# Reading a minibinder's interface with YajL, side chain by side chain

The target is the chaperone protein YajL from Lentisphaerota, or possibly one domain of it. The site in question is a patch of helices and neighboring loops, where alanines and a valine form a low nonpolar surface bordered by polar and positively charged side chains.

Target sequence: MKIAVFLAPGFEDIEAVTPVDVLRRAGFTVVTAAVGANGRQVTSAHDLTIVADALAEDLKPADFVMSIFPGGLPGSTNLAASKTVTSFAAAVHVKGGWAAAICAAPIALKAAGILAGHAYTCYPSMEKEIGGNYTGRRVERDRRVITACGPGASLEFALELVRALGKPEVAEQLAKGMLKA

The starting minibinder, 92 residues long: SNNMTKEELLDRIRALQNLTKNNEPNADTEELLDILAELQARAEAAKTDSIDGVFTPRDERRSRKLLADMRKDGDDEDLIDAFESLVDVLAQ

A model of the two together, with the target as the first chain:
């Protein structure tokens, strides 16, 4: 079963690449998916262009166990505005899959109807717009929803994803091997 | 018996409601929203964390008939698959 990382124009570089790196180190199949870009080429908030593995519209929810939304502006708003992305995440979540978002990207979980009823965190001050049960932790996990506050929490976030997918010992080994402080 | 908690059921219902509303409205999607609203109300009224009895054999028959109608009417395959996955878990 696969993991989707959605890349929209203006995605946050650290927040997108870190989960891809860590989850692949843990042995998971990770698919990067372009959203509202010029084909598979997606330019980050800091002018880095990545060639995604696929177009988001070509992904089938039945093949996936987790949807990951990197932050960034306008990256997060582009994700939240995409019916393709929000429908994909909702379909995966209905089937018992995971939904994860970092920084400003929890607005996309809200748009997908996933965030309601969950404790979450986000980039500080975004909770004023999002509402709900904001905790302000660096990483928050409530049932099958995982959120994190921003680029400085990206490694912590990615390691929590590895734990959630059933590899807590691998997450610990990776933290040590990647020299996490 | 069913291992799904009340909170997990409510989480999946809300996601399926959202997915359904993202589809073009028609008689099938309107009936799906009605089923989900009824199931949601019964789950919220449940006195324990268990959802035993929330989804009855009559609910299963109604849901499976709607799934068949959705397939015949050409409704979105991802919506049908998501709805069927929930029905299958609840019918265990």
């Amino acid at each position: 079963m696969k993991i989707a990382v959605f890349l929209a124009p203006g995605f946050e570089d650290i927040e997108a690449v870190t989960p891809v790196d860590v989850l692949r180190r843990a042995g998971f199949t990770v698919v990067t998916a372009a959203v509202g870009a010029n084909g598979r080429q997606v330019t980050s908030a800091h002018d880095l262009t990545i060639v995604a593995d696929a177009l988001a519209e070509d992904l089938k929810p039945a093949d996936f166990v987790m949807s990951i939304f990197p932050g960034g502006l306008p990256g997060s708003t582009n994700l939240a505005a995409s019916k393709t992305v929000t429908s994909f995440a909702a379909a995966v979540h209905v089937k018992g899959g995971w939904a994860a978002a970092i920084c400003a990207a929890p607005i996309a979980l809200k748009a997908a109807g996933i965030l309601a009823g969950h404790a979450y965190t986000c980039y500080p001050s975004m909770e004023k717009e999002i509402g709900g049960n904001y905790t302000g932790r660096r990483v928050e996990r409530d049932r099958r929803v995982i959120t994190a506050c921003g680029p400085g929490a990206s490694l912590e976030f990615a390691l929590e994803l590895v734990r959630a997918l059933g590899k807590p010992e691998v997450a610990e080994q990776l933290a040590k091997g990647m020299l996490k402080a | 018996s069913n291992n799904m908690t009340k909170e997990e059921l409510l989480d999946r219902i809300r996601a399926l409601q959202n997915l359904t509303k993202n589809n073009e409205p028609n008689a099938d999607t309107e009936e799906l929203l009605d089923i989900l609203a009824e199931l949601q109300a019964r789950a919220e009224a449940a006195k324990t964390d268990s959802i035993d009895g929330v989804f009855t054999p009559r609910d299963e028959r109604r849901s499976r008939k709607l799934l068949a109608d959705m397939r015949k009417d050409g409704d979105d395959e991802d919506l049908i698959d998501a709805f069927e996955s929930l029905v299958d878990v609840l019918a265990q």

All structures and outcomes here are computed predictions, untested by experiment.

At the start, the binder's helix 1 makes most of the contacts. Its E7 and D11 pair with target R143, while R12 and L16 rest on target V94. Binder A15, N18 and L19 cover the nearby small residues, and N22 reaches target S87. Helix 4 adds D78 and A82. Each mutant is compared with the template, meaning the best design so far, and every substitution is in the binder.

## The middle of helix 1 and its helix 4 neighbors

If R14→V is made, binding to the target is likely to be far poorer. Binder R14 sits near the like charge of target R143, whereas valine only grazes target G113. Binder A15 also loses target A90, and N18 loses its hydrogen bond to the backbone of target A111. Removing a possible repulsion is apparently not enough to help.

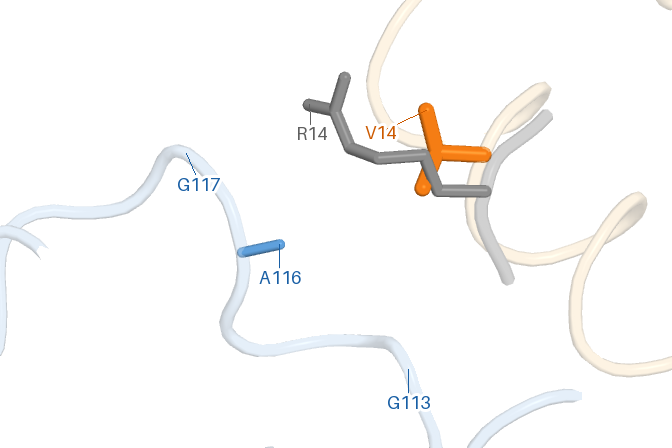
R14→V near target G113, A116 and G117, with the old side chain in gray, the new one in orange and target residues in blue. In every panel, a dashed line is a polar contact in that particular model; some don't hold up in repeat predictions, and the text doesn't count them.

If R14→Q, N18→M and A82→V were made together, binding would probably be severely compromised. No reliable bound arrangement emerges. Methionine cannot reproduce the hydrogen bond from N18 to target A111, and valine adds bulk where A82 meets target V94, but no one substitution can be singled out.

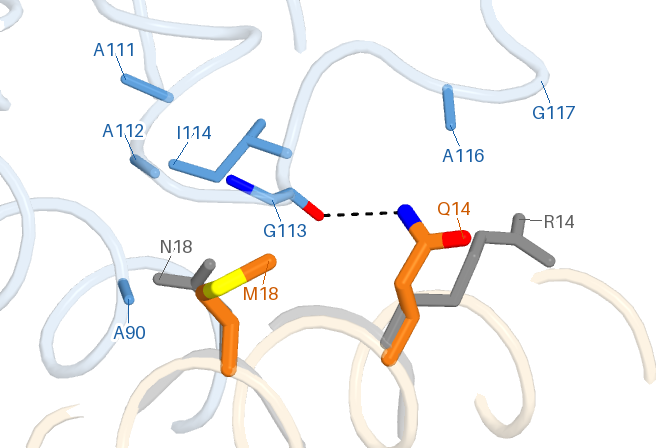
N18→M and R14→Q, with target A90, A111 to I114, A116 and G117.

For R14→G, D78→W and A82→F, the predicted verdict is strongly destabilizing for binding. In the template, D78 lies against target P61 and A82 against target V94; the mutant's placement is uncertain. Two large rings may crowd helix 4 off the surface, or glycine may loosen helix 1.

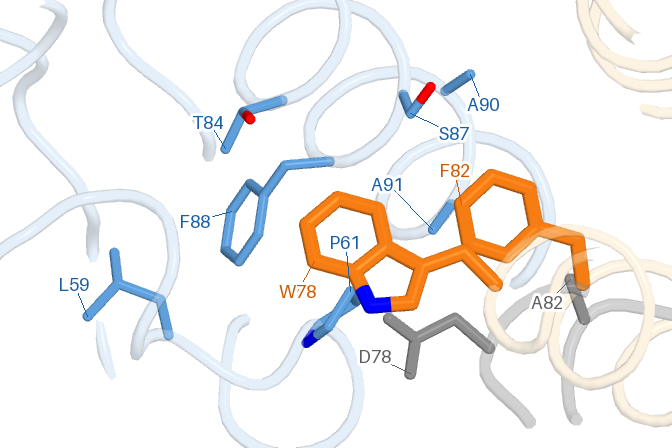
D78→W and A82→F among target residues including P61, S87, F88 and A91.

The L16→V form of the binder is predicted to grip the target far less tightly. L16 rests on target V94, and with valine the binder finds no convincing fit. Valine is shorter, branches next to the backbone and suits helices less well, so it may fail to maintain that nonpolar contact.

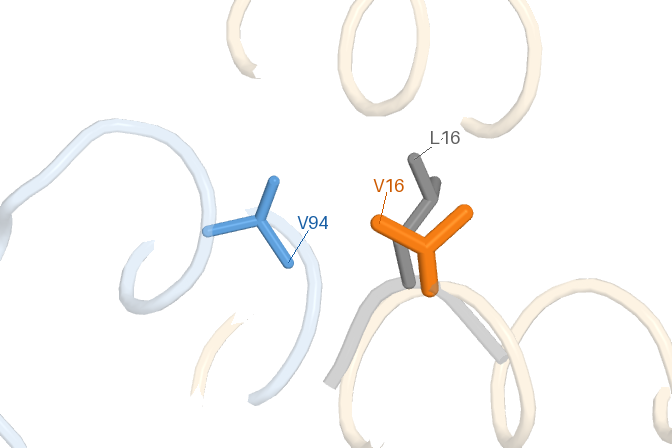
L16→V beside target V94.

There is reason to expect that L16→F, N18→L and L19→F together make binding much weaker. F16 still meets target V94, but L18 gives up the hydrogen bond to target A111 and only skims G113 and I114. Binder position 19 moves from target S87 and A91 to A90, A91 and V94.

The whole binder shifts, perhaps to accommodate the rings. Its D11 gains a salt bridge to target R144 but loses a hydrogen bond to target H118, and its E7 parts from target R143. The new contacts do not appear to make up for the old.

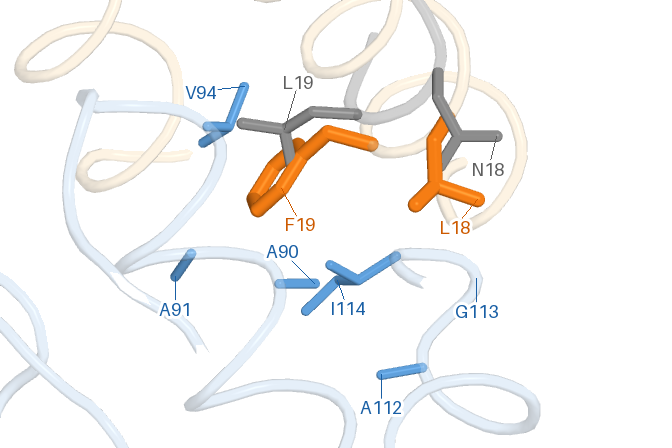
N18→L and L19→F near target A90, A91, V94 and A112 to I114, with the old binder laid onto the new pose.

The predicted effect of L16→Y on binding is highly detrimental. Leucine's contact with target V94 gives way to a complex that cannot be placed with confidence. A plausible reading is that this spot is sensitive to shape, and a rigid ring with a polar tip fits no better than a short branch.

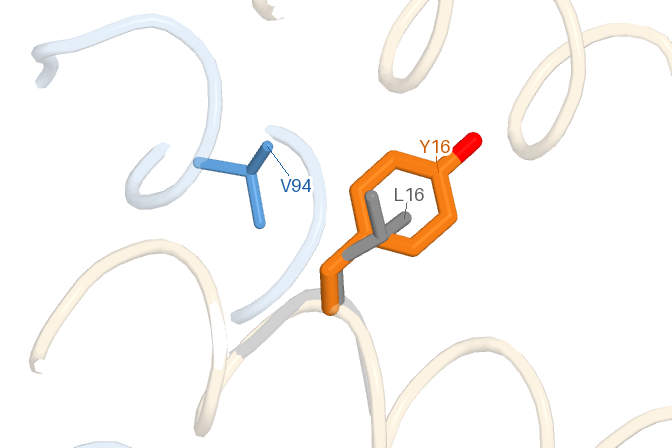
L16→Y beside target V94.

## Helix 1 along the target's loops

If R14→Y is made, binding is likely to be better. Tyrosine removes the positive charge near target R143 and only brushes target G113. Valine does both of those things too, so the contacts do not explain the gain. This mutant becomes the template.

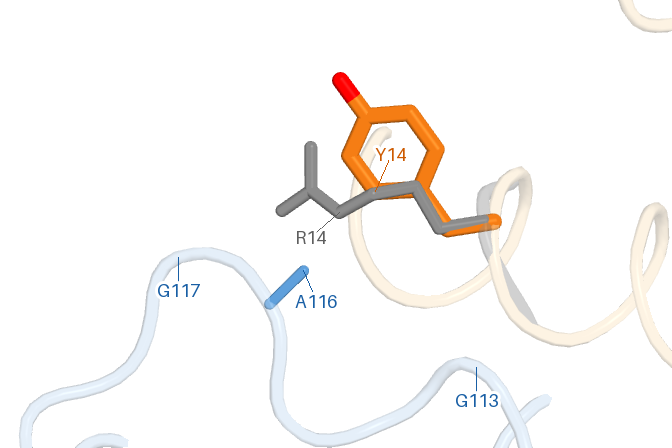
R14→Y near target G113, A116 and G117.

If A15→W were made, binding would probably be badly compromised. The methyl group of A15 tucks against target A90 and H93, and the tryptophan mutant has no dependable docking position. The helix probably approaches too closely here to leave room for a double ring.

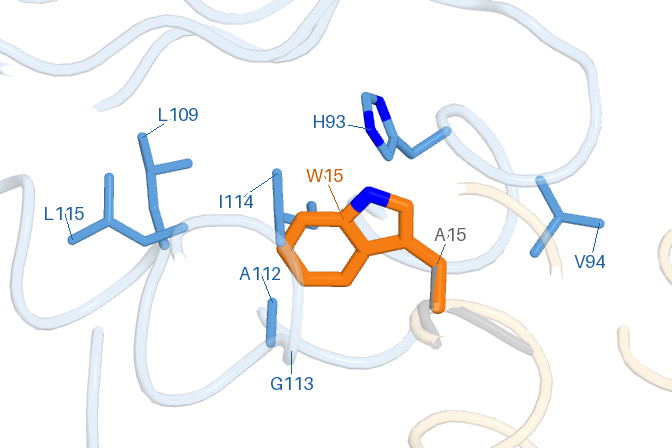
A15→W laid onto the earlier design's pose, with target H93, V94, L109 and A112 to L115.

For E7→D, the computed verdict is stabilizing for binding. Both acids lie against target R143 and form a salt bridge with it. Aspartate is one methylene shorter, but the unchanged contacts offer no clear reason for its advantage. D7 joins Y14 in the template.

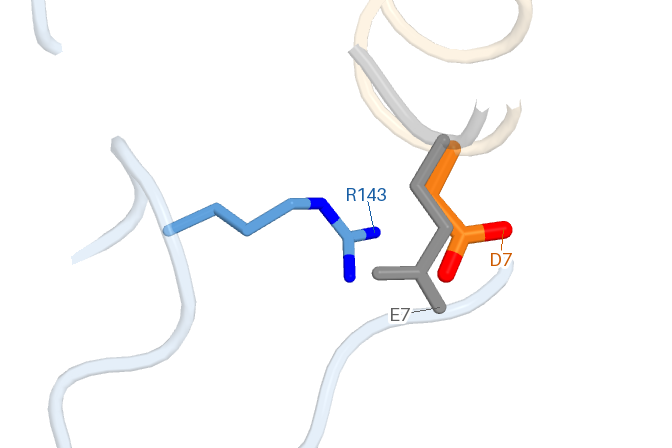
E7→D beside target R143.

The form carrying Y14→R, N18→Q and A27→E is expected to grip the target more tightly. The restored R14 now lies against target A116 and hydrogen-bonds to its backbone, a contact absent at the start. Q18 stays on target A112 and G113 without asparagine's bond to A111, and E27, in binder helix 2, makes no consistent target contact.

Arginine is well suited to donating hydrogen bonds to an exposed loop backbone, which may contribute, but the credit belongs to the three substitutions as a set. All are carried into the template alongside D7.

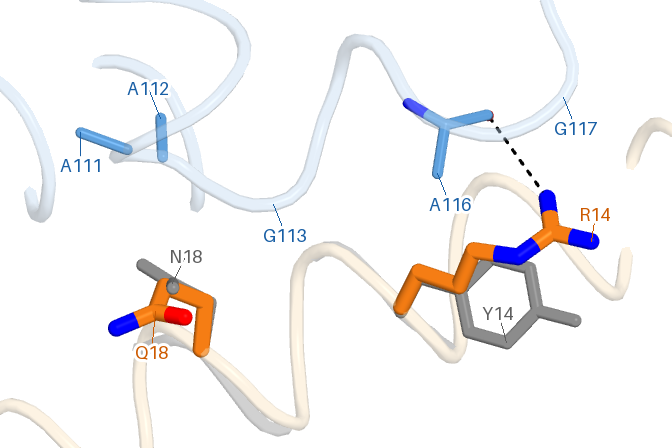
N18→Q and Y14→R, with target A111, A112, G113, A116 and G117.

## Around target V94 and S87

There is reason to expect that L16→M makes binding neither much stronger nor much weaker. Methionine keeps the contact with target V94, probably because its flexible nonpolar chain can occupy much the same space as leucine. The template's salt bridge from binder D78 to target K60 disappears at little apparent cost. The template retains L16.

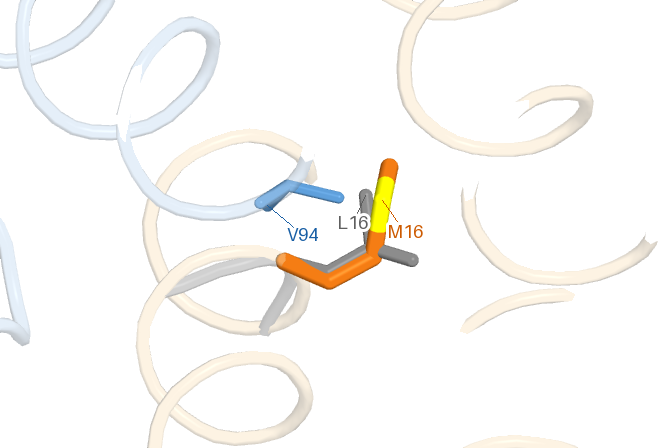
L16→M beside target V94.

The modelled effect of R12→E on binding is severely detrimental. R12 both leans on target V94 and donates a hydrogen bond to its backbone; with glutamate, no trustworthy complex appears. Glutamate cannot donate that bond, and its negative charge would probably sit poorly beside a backbone carbonyl.

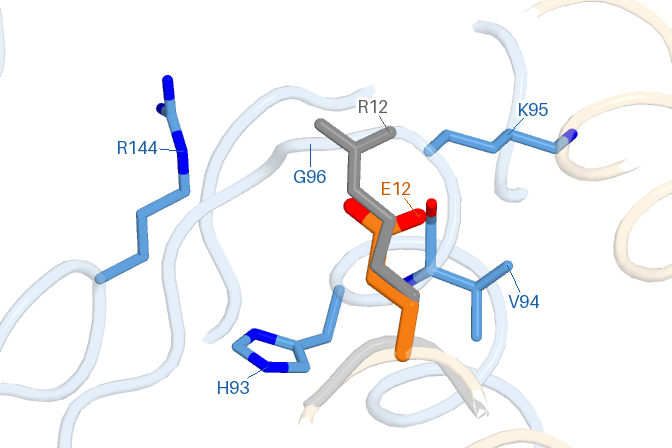
R12→E with target H93, V94, K95, G96 and R144.

If R14→K, N22→L and L86→D are made, binding is likely to be far poorer. The mutant has no well-defined position on the target, and each substitution is suspect. Lysine may miss arginine's bond to target A116. Leucine cannot replace the hydrogen bonds from N22 to target T86 and S87. Aspartate puts a charge at binder position 86, where leucine scarcely reaches target V94 and may instead support the binder's own fold.

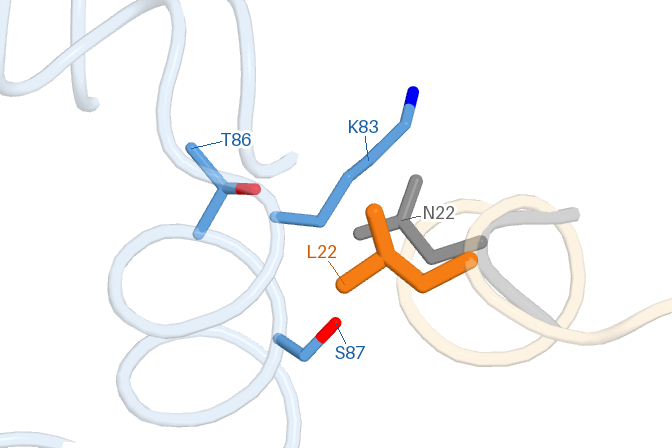
N22→L laid onto the earlier design's pose, with target K83, T86 and S87.

If R12→M were made, binding would probably be compromised. Methionine still rests on target V94 but cannot form the backbone hydrogen bond. The loss is milder than with glutamate, suggesting that arginine's nonpolar stem and its hydrogen-bonding tip both contribute.

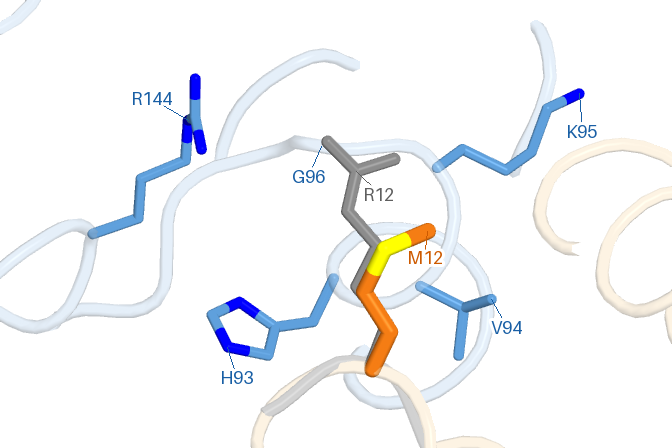
R12→M with target H93, V94, K95, G96 and R144.

For D7→E, L19→M and N22→D, the predicted verdict is strongly destabilizing for binding. E7 keeps the salt bridge to target R143, while M19 holds target A91 but loses S87. D22 only grazes target K83, T86 and S87, forfeiting asparagine's hydrogen bonds.

Farther away, binder R14 loses its bond to target A116, binder A15 leaves target H93 and the salt bridge to target K60 breaks, though binder S85 picks up target K95. Helix 1 may be less well seated, but these contacts cannot say which substitution is responsible.

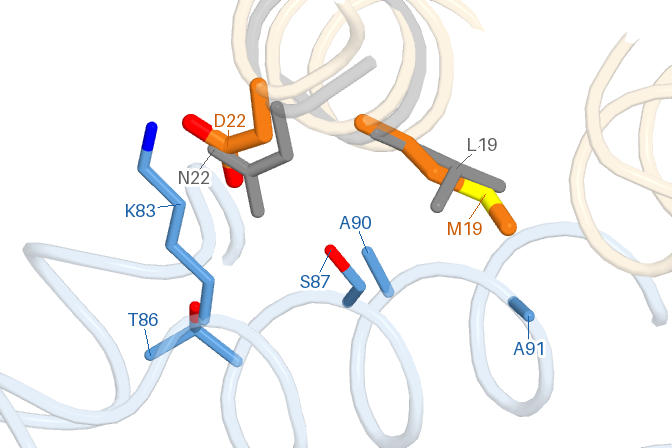
L19→M and N22→D, with target K83, T86, S87, A90 and A91.

## Helix 3 and the edge at target R143

The P57→G form is predicted to grip the target about as tightly as the template. Neither residue makes a lasting target contact from this position in helix 3, which probably accounts for the indifference. P57 stays.

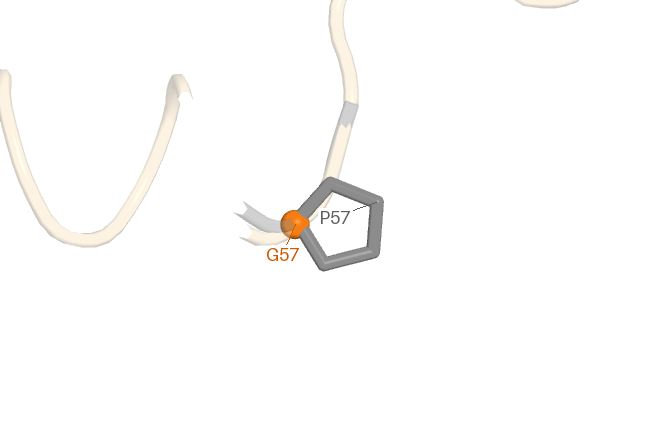
P57→G, with no target residue close enough to be drawn.

There is reason to expect that D7→E alone leaves binding about the same. Either acid lies against target R143 and pairs with its charge, and the template keeps D7. Aspartate's earlier advantage does not recur in this background. The result also points toward L19→M, N22→D or the combined substitutions as the trouble in the triple mutant that included D7→E.

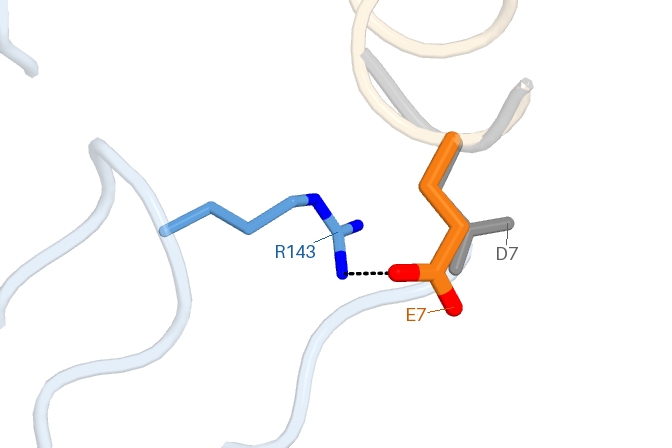
D7→E beside target R143.

The computed effect of D7→Q on binding is roughly neutral. Glutamine remains against target R143 without a salt bridge, and binder D78 loses its pairing with target K60. Neither charge pair seems essential, perhaps because water competes for such partners at the edge of an interface. The template is unchanged.

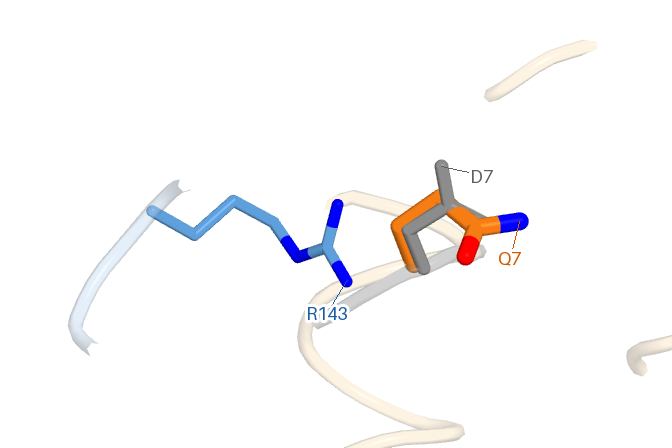
D7→Q beside target R143.

## The interface as a whole

The best design overall carries E7→D, N18→Q and A27→E, with position 14 back at its original arginine. Its modelled interface is a confident one, and it is predicted to bind far better than the start.

Its sequence: SNNMTKDELLDRIRALQQLTKNNEPNEDTEELLDILAELQARAEAAKTDSIDGVFTPRDERRSRKLLADMRKDGDDEDLIDAFESLVDVLAQ

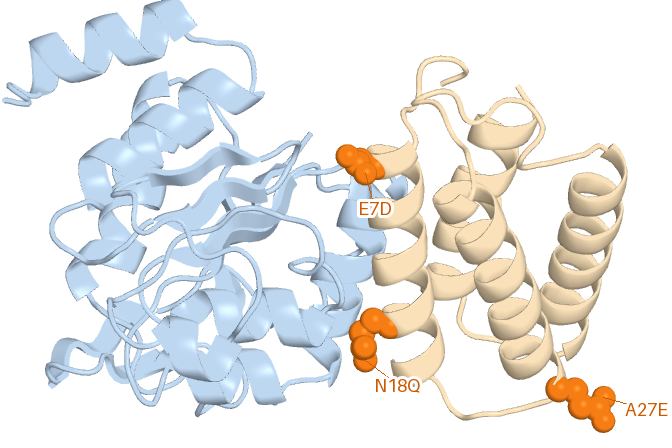
The whole final complex, with the target in pale blue, the binder in pale orange and side chains that differ from the start as orange spheres.

The predictions favor a binder whose helix 1 lies close against the target's low nonpolar patch. That means a small residue at position 15, against target A90 and H93, and leucine or methionine at 16, against target V94. Leucine at 19 and alanine at 82 complete this center, although their replacements appear only in combinations.

Around the center, the favored side chains offer hydrogen bonds. The clearest case is arginine at 12, reaching the backbone of target V94. The best design also has arginine at 14 for the backbone of target A116, asparagine at 22 for target T86 and S87, and glutamine at 18 lying on target A112 and G113.

Binder acids meet the positive rim: D7 and D11 at target R143, D78 at target K60 and D81 at target K95. Position 7 also accepts glutamate or glutamine, while D11 and D81 are never varied.

The substitutions to avoid, on these predictions, are tryptophan at 15, valine or tyrosine at 16, valine at 14, and those that remove the hydrogen bond donor at 12, especially by reversing its charge. Combinations that replace the amides at 18 or 22 with nonpolar side chains also fare badly. In the models, a close fit with well-placed polar groups serves this surface better than added hydrophobic bulk.